Side-chain swaps in a nanobody against 8-oxo-dGTP diphosphatase

The target is 8-oxo-dGTP diphosphatase from Chlamydiia.

Target sequence: MNDSHVKLSVYGILVDKNNKILLQKRANTSYANGWWSFPGGHVEQGESLSAALIRELSEELGVVADPESCHFSLTLIRKPQQTKRYVNFFYVIKQWQGDPVISDNKASQIDFLSQSELPDPILPYIKEAISLIDQGIQFYESEH

Starting nanobody, numbered sequentially along the chain: EVQLVESGGGLVQAGGSLRLSCVASGITLSSEALAWYRQPPGNERDWVATIEDDKTHYADSVKGRFTVSRDNAKNTLYLQMNSLEPEDTATYYCWDPFEEIWGQGTLVTVSS

Co-folded model of the target and the binder:
């Protein structure tokens, strides 16, 4: 089986002073429109994980984060259809410049939400990531 | 072979109704979340409706007119579309978020 379809993605979990996390409802994209997720995206060729994360936060939310403020939390490997590999890196960010806004038309809604009151529908692997991070798990290979 | 197969599309007059089906083969549809999307001609796929356990969610443009449901024993997802408008013209797809698979789509054309 050829594994040439491995995709690397970064996600930013912005946490405000009330311990709420920023989620966005996806819109105008090729994937999962209508579902809630974290801001983030694919790591581009030649790009480090932190550079990709900072770029995505600027593009999607209009905020500026220092690399030193982006704290690694979880690597989640997904295997949809058992033939694809997605490696998703999740970072927690507690400091940034600017107020988050929808900046690139790829979300219809953003909110800071309590982890006990997650919105519906939320992508299953995003919900899984929240649960794993809450448990202190830093590496997980999903069944899917 | 893993497949999702949509059916039930066709040509209908404005104000009419259609019921779409999505049958899975080679896998069991997720019992937690399933969704319908549509792709209007020349546009990207738009979310239409989601069913998650017993909860349903709809795009604003279809609320009150469309109903999503499923029959897990038949491994089938349904979309009942009432009061159809020309703006509902699209290819309709079902989607399983756990396996991240799409069907081939079924075309719905609503004429004025």
């Amino acid at each position: 089986m050829n594994d040439s379809h491995v995709k690397l993605s970064v996600y930013g979990i912005l946490v405000d002073k009330n311990n709420k996390i920023l989620l966005q409802k996806r819109a105008n994209t090729s994937y999962a429109n209508g579902w809630w997720s974290f801001p983030g995206g694919h790591v581009e060729q030649g790009e480090s994980l932190s550079a990709a994360l900072i770029r995505e936060l600027s593009e999607e939310l209009g905020v500026v984060a220092d690399p030193e403020s982006c704290h690694f939390s979880l690597t989640l490997i997904r295997k949809p259809q058992q033939t694809k590999r997605y490696v998703n890196f999740f970072y927690v960010i507690k400091q940034w410049q600017g107020d988050p806004v929808i900046s690139d038309n790829k979300a219809s809604q953003i909110d800071f939400l309590s982890q006990s009151e997650l919105p519906d529908p939320i992508l299953p692997y995003i919900k899984e990531a929240i649960s794993l991070i809450d448990q202190g798990i830093q590496f997980y290979e999903s069944e899917h | 072979e893993v497949q999702l197969v949509e059916s039930g599309g066709g040509l209908v007059q404005a104000g009419g109704s259609l019921r779409l089906s999505c049958v899975a083969s080679g896998i069991t549809l997720s019992s937690e979340a399933l969704a319908w999307y549509r792709q209007p001609p020349g546009n990207e796929r738009d979310w239409v409706a989601t069913i998650e356990d017993d909860k349903t969610h709809y795009a604003d443009s279809v609320k009150g007119r469309f109903t999503v449901s499923r029959d897990n024993a038949k491994n089938t997802l349904y979309l009942q579309m009432n009061s159809l408008e020309p703006e509902d013209t699209a290819t309709y797809y079902c989607w399983d978020p756990f396996e991240e698979i799409w069907g081939q789509g079924t075309l719905v054309t609503v004429s004025s």

All structures and binding changes described here are computational predictions, not experimental observations.

1. The first swap is E100D, in the binder's CDR3. Glu100 forms a salt bridge with target Arg78, hydrogen-bonds to Tyr31, and rests against Tyr31 and Pro80. E100D appears to impair predicted binding, so the starting design remains the current lead. The model cannot place the variant reliably. Aspartate keeps the charge but is one methylene shorter, which suggests that reach matters here.

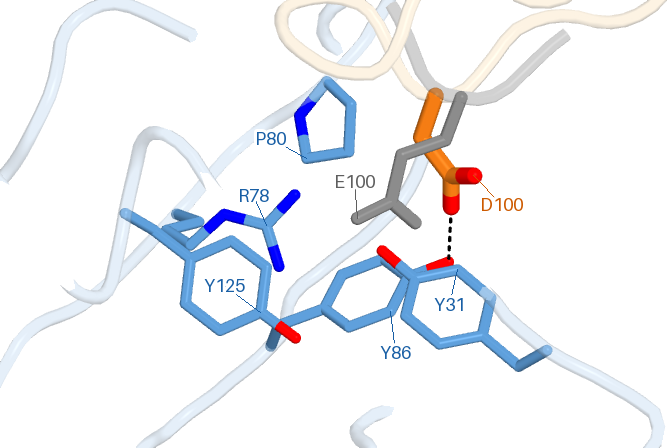
The E100D swap, with the old side chain in gray, the new one in orange, and target residues including Tyr31, Arg78 and Pro80 in blue. Throughout, dashed lines are the polar contacts of just the one model drawn; the text counts only contacts that most of the models share.

2. K55L replaces a CDR2 lysine that forms a salt bridge with target Asp120. With K55L, modelled binding weakens, and the swap is dropped. No dependable bound structure emerges, but leucine cannot pair with a carboxylate, so the missing charge is a likely cause.

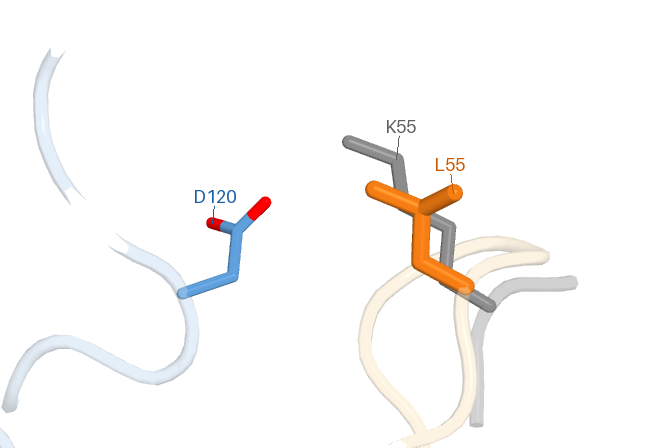
The K55L swap beside target Asp120.

3. F98I+E100R changes Phe98, which lies against target Pro124 and His144, together with Glu100, the partner of target Arg78. The variant is expected to bind more weakly than the current lead and is set aside. Its placement is uncertain. Arginine may repel Arg78, and isoleucine lacks the flat ring of phenylalanine, but this step cannot separate the effects.

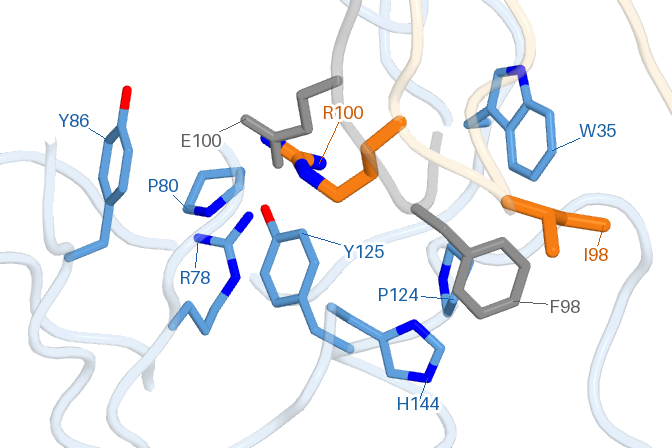
The F98I+E100R swaps, with target residues including Arg78, Pro80, Pro124 and His144.

4. E52K reverses a charge in CDR2, where Glu52 pairs with target Lys127 but also sits near the like-charged Asp120. E52K seems to diminish predicted affinity and is not kept. The model gives no trustworthy contacts. Repulsion from Lys127 may outweigh any attraction to Asp120.

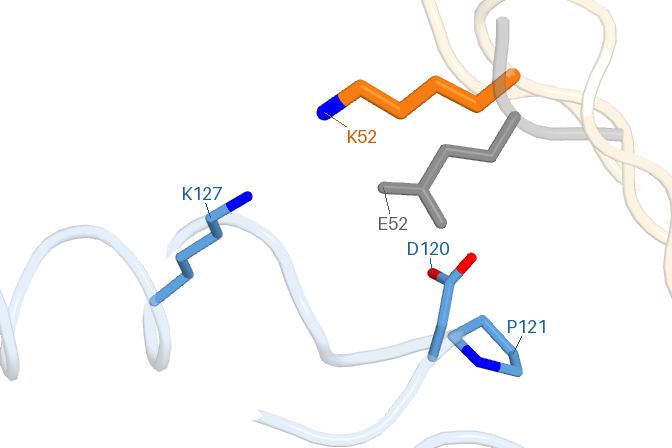
The E52K swap near target Asp120, Pro121 and Lys127.

5. E52D shortens the same glutamate, near target Lys127 and Asp120, while keeping its charge. It appears to have little effect on computed binding, and the current lead stands. Asp52 loses the salt bridge and stays close to Asp120, while binder Ala35 gains contact with target Trp35, and binder Trp95 with target Leu123. Either the bridge contributes little or the new packing offsets its loss.

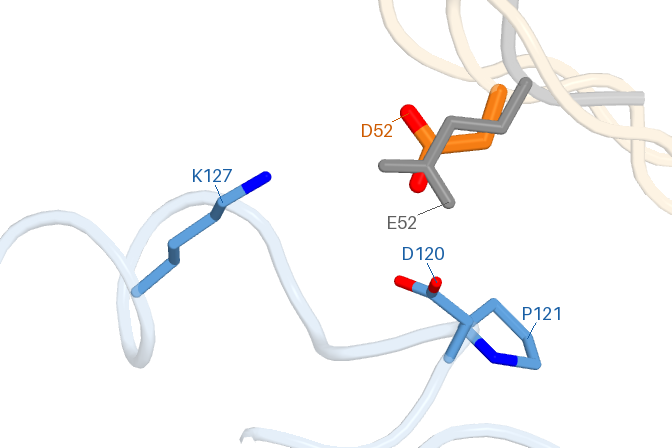
The E52D swap near target Asp120, Pro121 and Lys127.

6. E100L puts a hydrophobic side chain where Glu100 meets target Tyr31, Arg78 and Pro80. With E100L, predicted binding weakens, so glutamate stays. The complex is too uncertain to inspect. Leucine could in principle pack against the target's rings, but it can supply neither the salt bridge nor the side-chain hydrogen bond.

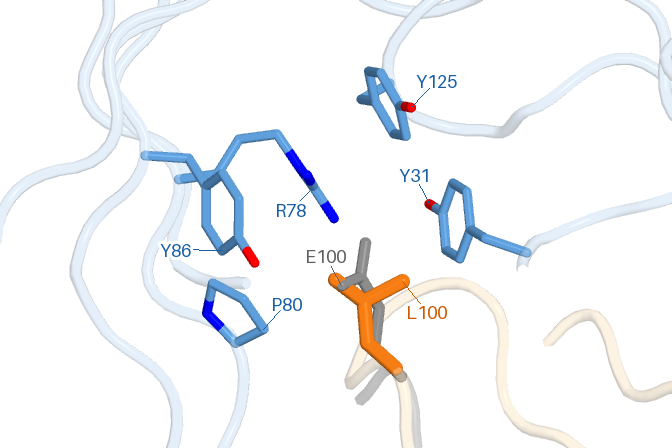
The E100L swap, with target residues including Tyr31, Arg78 and Pro80.

7. E99D shortens Glu99 in CDR3, which hydrogen-bonds with target Gln81 through the backbone of each residue. The variant is predicted to bind on par with the current lead and is not adopted. Asp99 hydrogen-bonds to target His144 instead, plausibly an even trade.

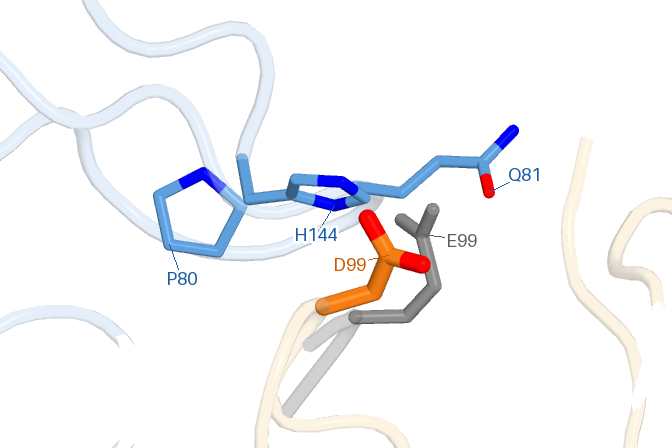
The E99D swap near target Pro80, Gln81 and His144.

8. E100S tries a small polar residue in place of the glutamate that engages target Tyr31, Arg78 and Pro80. E100S seems to diminish modelled affinity and is discarded. No reliable binding arrangement is found. Serine can form hydrogen bonds, but it is uncharged and probably too short to stand in for glutamate.

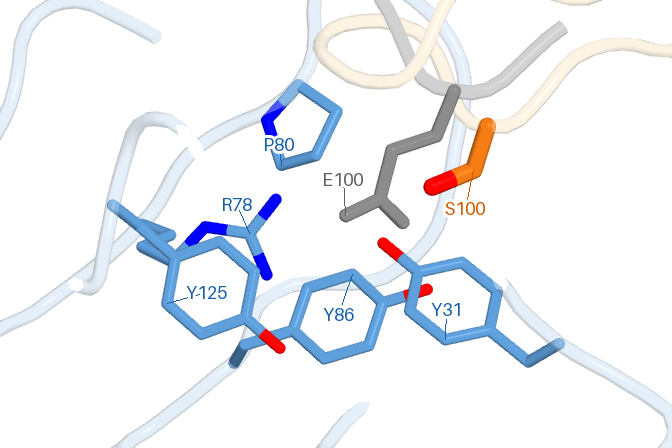
The E100S swap, with target residues including Tyr31, Arg78 and Pro80.

9. E100F brings an aromatic ring to the same position, beside target Tyr31, Arg78 and Pro80. It appears to impair predicted binding, leaving the current lead unchanged. Again the model cannot settle on a complex. A ring can stack with tyrosine or arginine, but that evidently does not make up for a long acidic side chain.

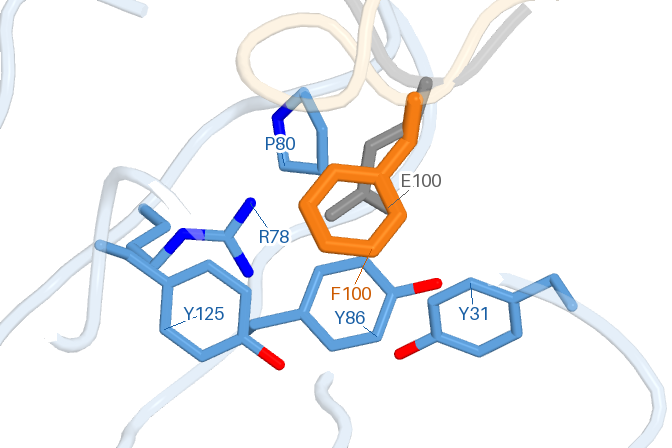
The E100F swap, with target residues including Tyr31, Arg78 and Tyr86.

10. H57L replaces a CDR2 histidine that rests against target Asp120 and Pro121. With H57L, predicted binding improves, and the variant becomes the current lead. Leu57 touches the same residues. The gain may lie in the quality of the packing, since a nonpolar side chain suits the hydrocarbon ring of proline.

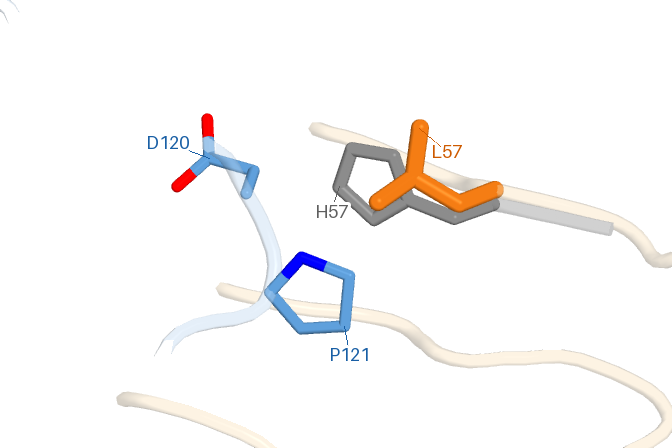
The H57L swap beside target Asp120 and Pro121.

11. A33V+E100D enlarges Ala33 in CDR1, which touches target Trp35, and shortens Glu100, which now adds a backbone hydrogen bond with target Gln81 to its earlier contacts. The variant is expected to bind more weakly than the current lead and is dropped. Val33 still meets Trp35. Asp100 keeps the backbone bond and the packing against Tyr31, but loses Arg78, Pro80 and the hydrogen bond to Tyr31. Binder Trp47 also takes over from Thr50 against target Pro121. The losses at position 100 fit step 1, although valine may share the blame.

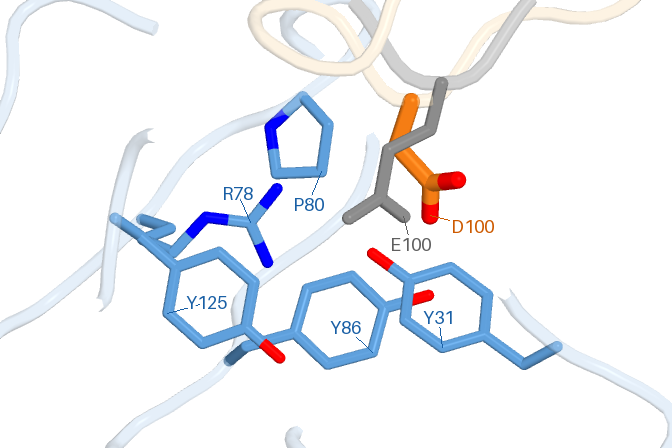
The E100D swap, with target residues including Tyr31, Arg78 and Pro80.

12. T28N+F98Y changes Thr28 in CDR1, which has no lasting contact with the target, and Phe98, which lies against target Pro124 and His144. The pair seems to enhance computed affinity, and both swaps join H57L in the current lead. Asn28 also stays out of the interface, and Tyr98 keeps the same partners. Binder Trp47 gains contact with target Pro121, while binder Ala33 eases away from target Trp35. Tyrosine preserves the ring and adds a hydroxyl, but neither swap can be credited alone.

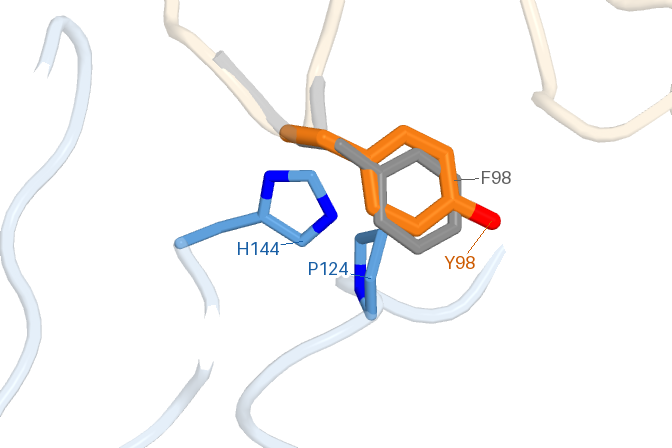
The F98Y swap beside target Pro124 and His144.

13. E99Q removes the charge from Glu99, which in the current lead lies against target Gln81 and hydrogen-bonds with Gln81 and His144. E99Q appears to impair modelled binding and is rejected. Gln99 retains the bond to His144, but its link to Gln81 is now only backbone to backbone. Since aspartate was tolerated earlier, a carboxylate may serve better here than an amide.

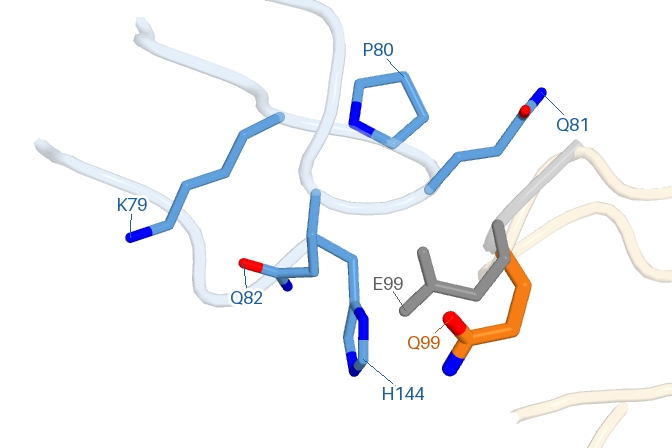
The E99Q swap, with target residues including Pro80, Gln81 and His144.

14. P97V replaces a CDR3 proline seated against target Trp35 and Pro124. With P97V, computed binding weakens, so proline stays. Val97 touches the same residues, but binder Glu99 loses its hydrogen bond to target His144. Proline restricts the backbone and may hold the loop in a shape that positions its neighbors.

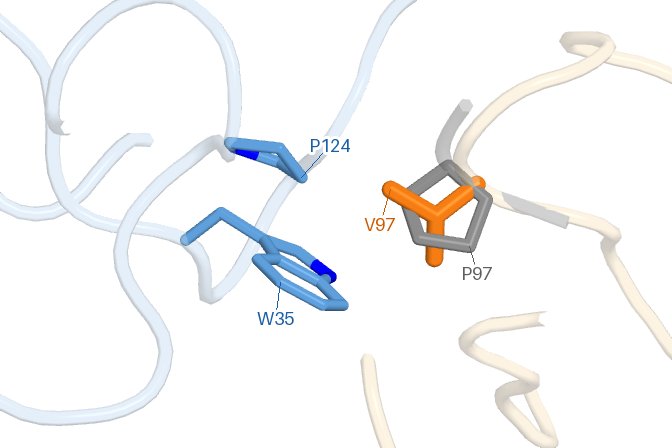
The P97V swap beside target Trp35 and Pro124.

15. D53G removes the side chain of Asp53, a CDR2 residue with no persistent target contact. The variant is expected to bind more strongly than the current lead and takes its place. Gly53 makes no stable contact either, but binder Glu52 regains its salt bridge with target Lys127, which had lapsed in the previous lead. Backbone freedom or the removal of a neighboring negative charge may help the loop settle. Step 5 cautions against crediting the bridge alone.

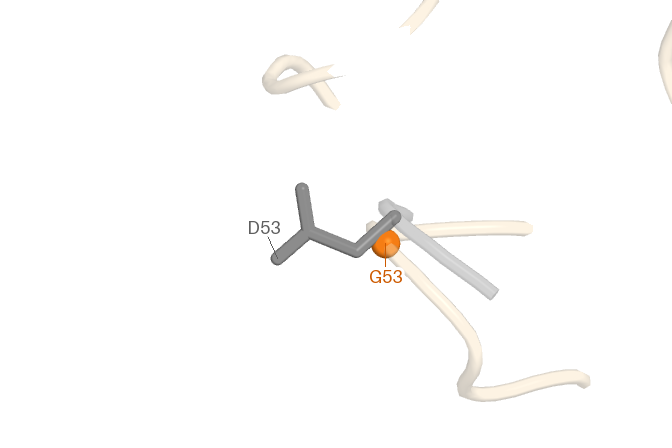
The D53G swap, with no target residue near enough to be drawn.

16. E99Q is now tried in the design carrying Gly53, where Glu99 touches target Pro80 and Gln81 and hydrogen-bonds with Gln81 and His144. E99Q seems to diminish predicted affinity here too, and glutamate is retained. Gln99 has only a bond between its backbone and that of Gln81. Binder Thr50 also loses target Pro121, and binder Trp95 loses target Tyr31. The repeated result strengthens the case for an acidic side chain.

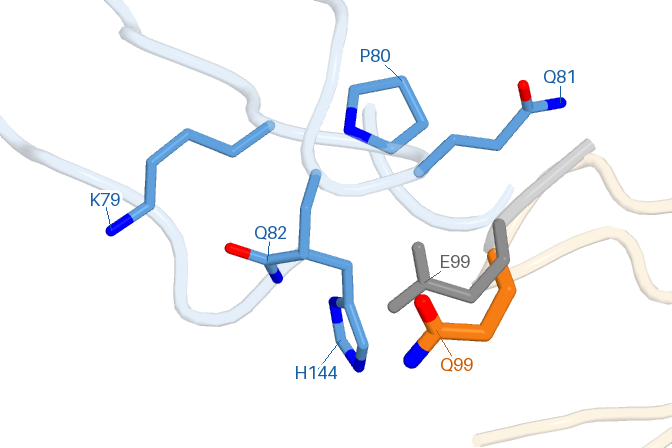
The E99Q swap, with target residues including Pro80, Gln81 and His144.

17. A33V, on its own, enlarges an alanine that now only grazes target Trp35. It appears to impair predicted binding severely and is discarded. Val33 sits against Trp35 with no losses elsewhere, so the contacts do not explain the large drop. One possibility is that the branched side chain crowds the tryptophan.

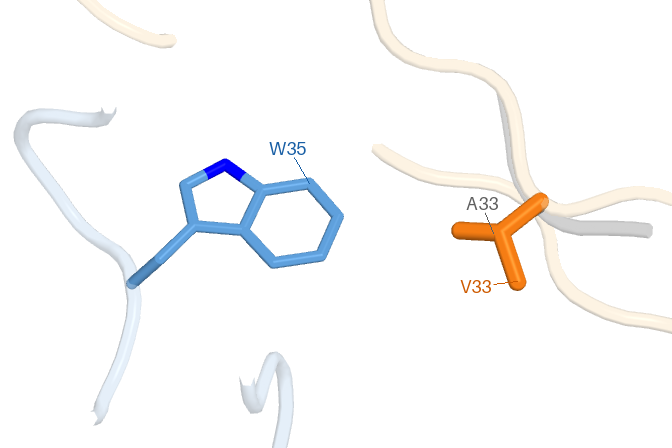
The A33V swap beside target Trp35.

18. Y98N exchanges the ring lying against target Pro124 and His144 for a small amide. With Y98N, modelled binding weakens, and tyrosine stays. Asn98 still touches both residues and gains a backbone hydrogen bond to target Arg78, but binder Glu100 and Ile101 lose their contacts with target Gln81. The ring may fill this surface better and help support the rest of CDR3.

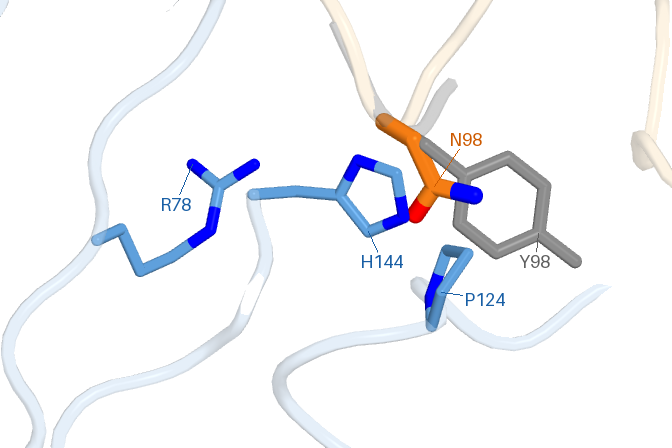
The Y98N swap near target Arg78, Pro124 and His144.

The best design overall is the lead from step 15, T28N+D53G+H57L+F98Y, which is predicted to bind far better than the starting nanobody.

Final sequence: EVQLVESGGGLVQAGGSLRLSCVASGINLSSEALAWYRQPPGNERDWVATIEGDKTLYADSVKGRFTVSRDNAKNTLYLQMNSLEPEDTATYYCWDPYEEIWGQGTLVTVSS

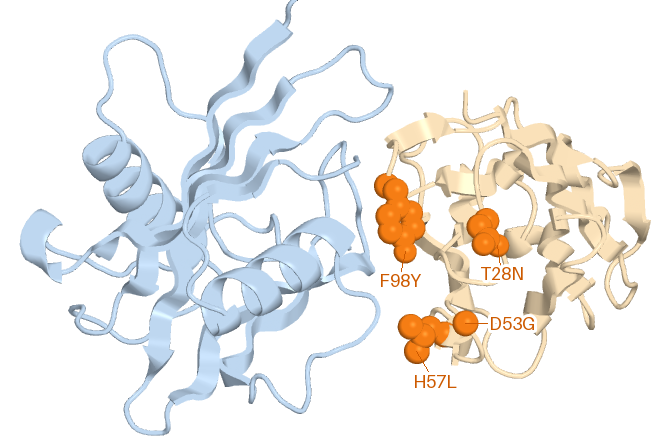
The whole final complex, with the target in pale blue, the binder in pale orange, and the side chains that differ from the start as orange spheres.

The predictions favor a binder whose CDR3 presents a full-length glutamate at position 100 to target Arg78 and Tyr31. Shorter, hydrophobic and aromatic replacements all fare worse. They also favor an acid at binder position 99 near target Gln81 and His144, an aromatic ring at 98 against target Pro124 and His144, and proline at 97 against target Trp35.

In CDR2, the preferred pattern is lysine at 55 for target Asp120, leucine at 57 for target Pro121, an acid at 52 near target Lys127, and glycine at 53. Binder Tyr37, Trp47, Thr50, Trp95 and Ile101 complete the modelled interface, although no swap tests them.

The changes to avoid are neutralizing binder positions 55, 99 or 100, reversing the charge at 52, and giving up the rings at 97 or 98. Position 33 is best left small, since valine beside target Trp35 carries a large predicted cost.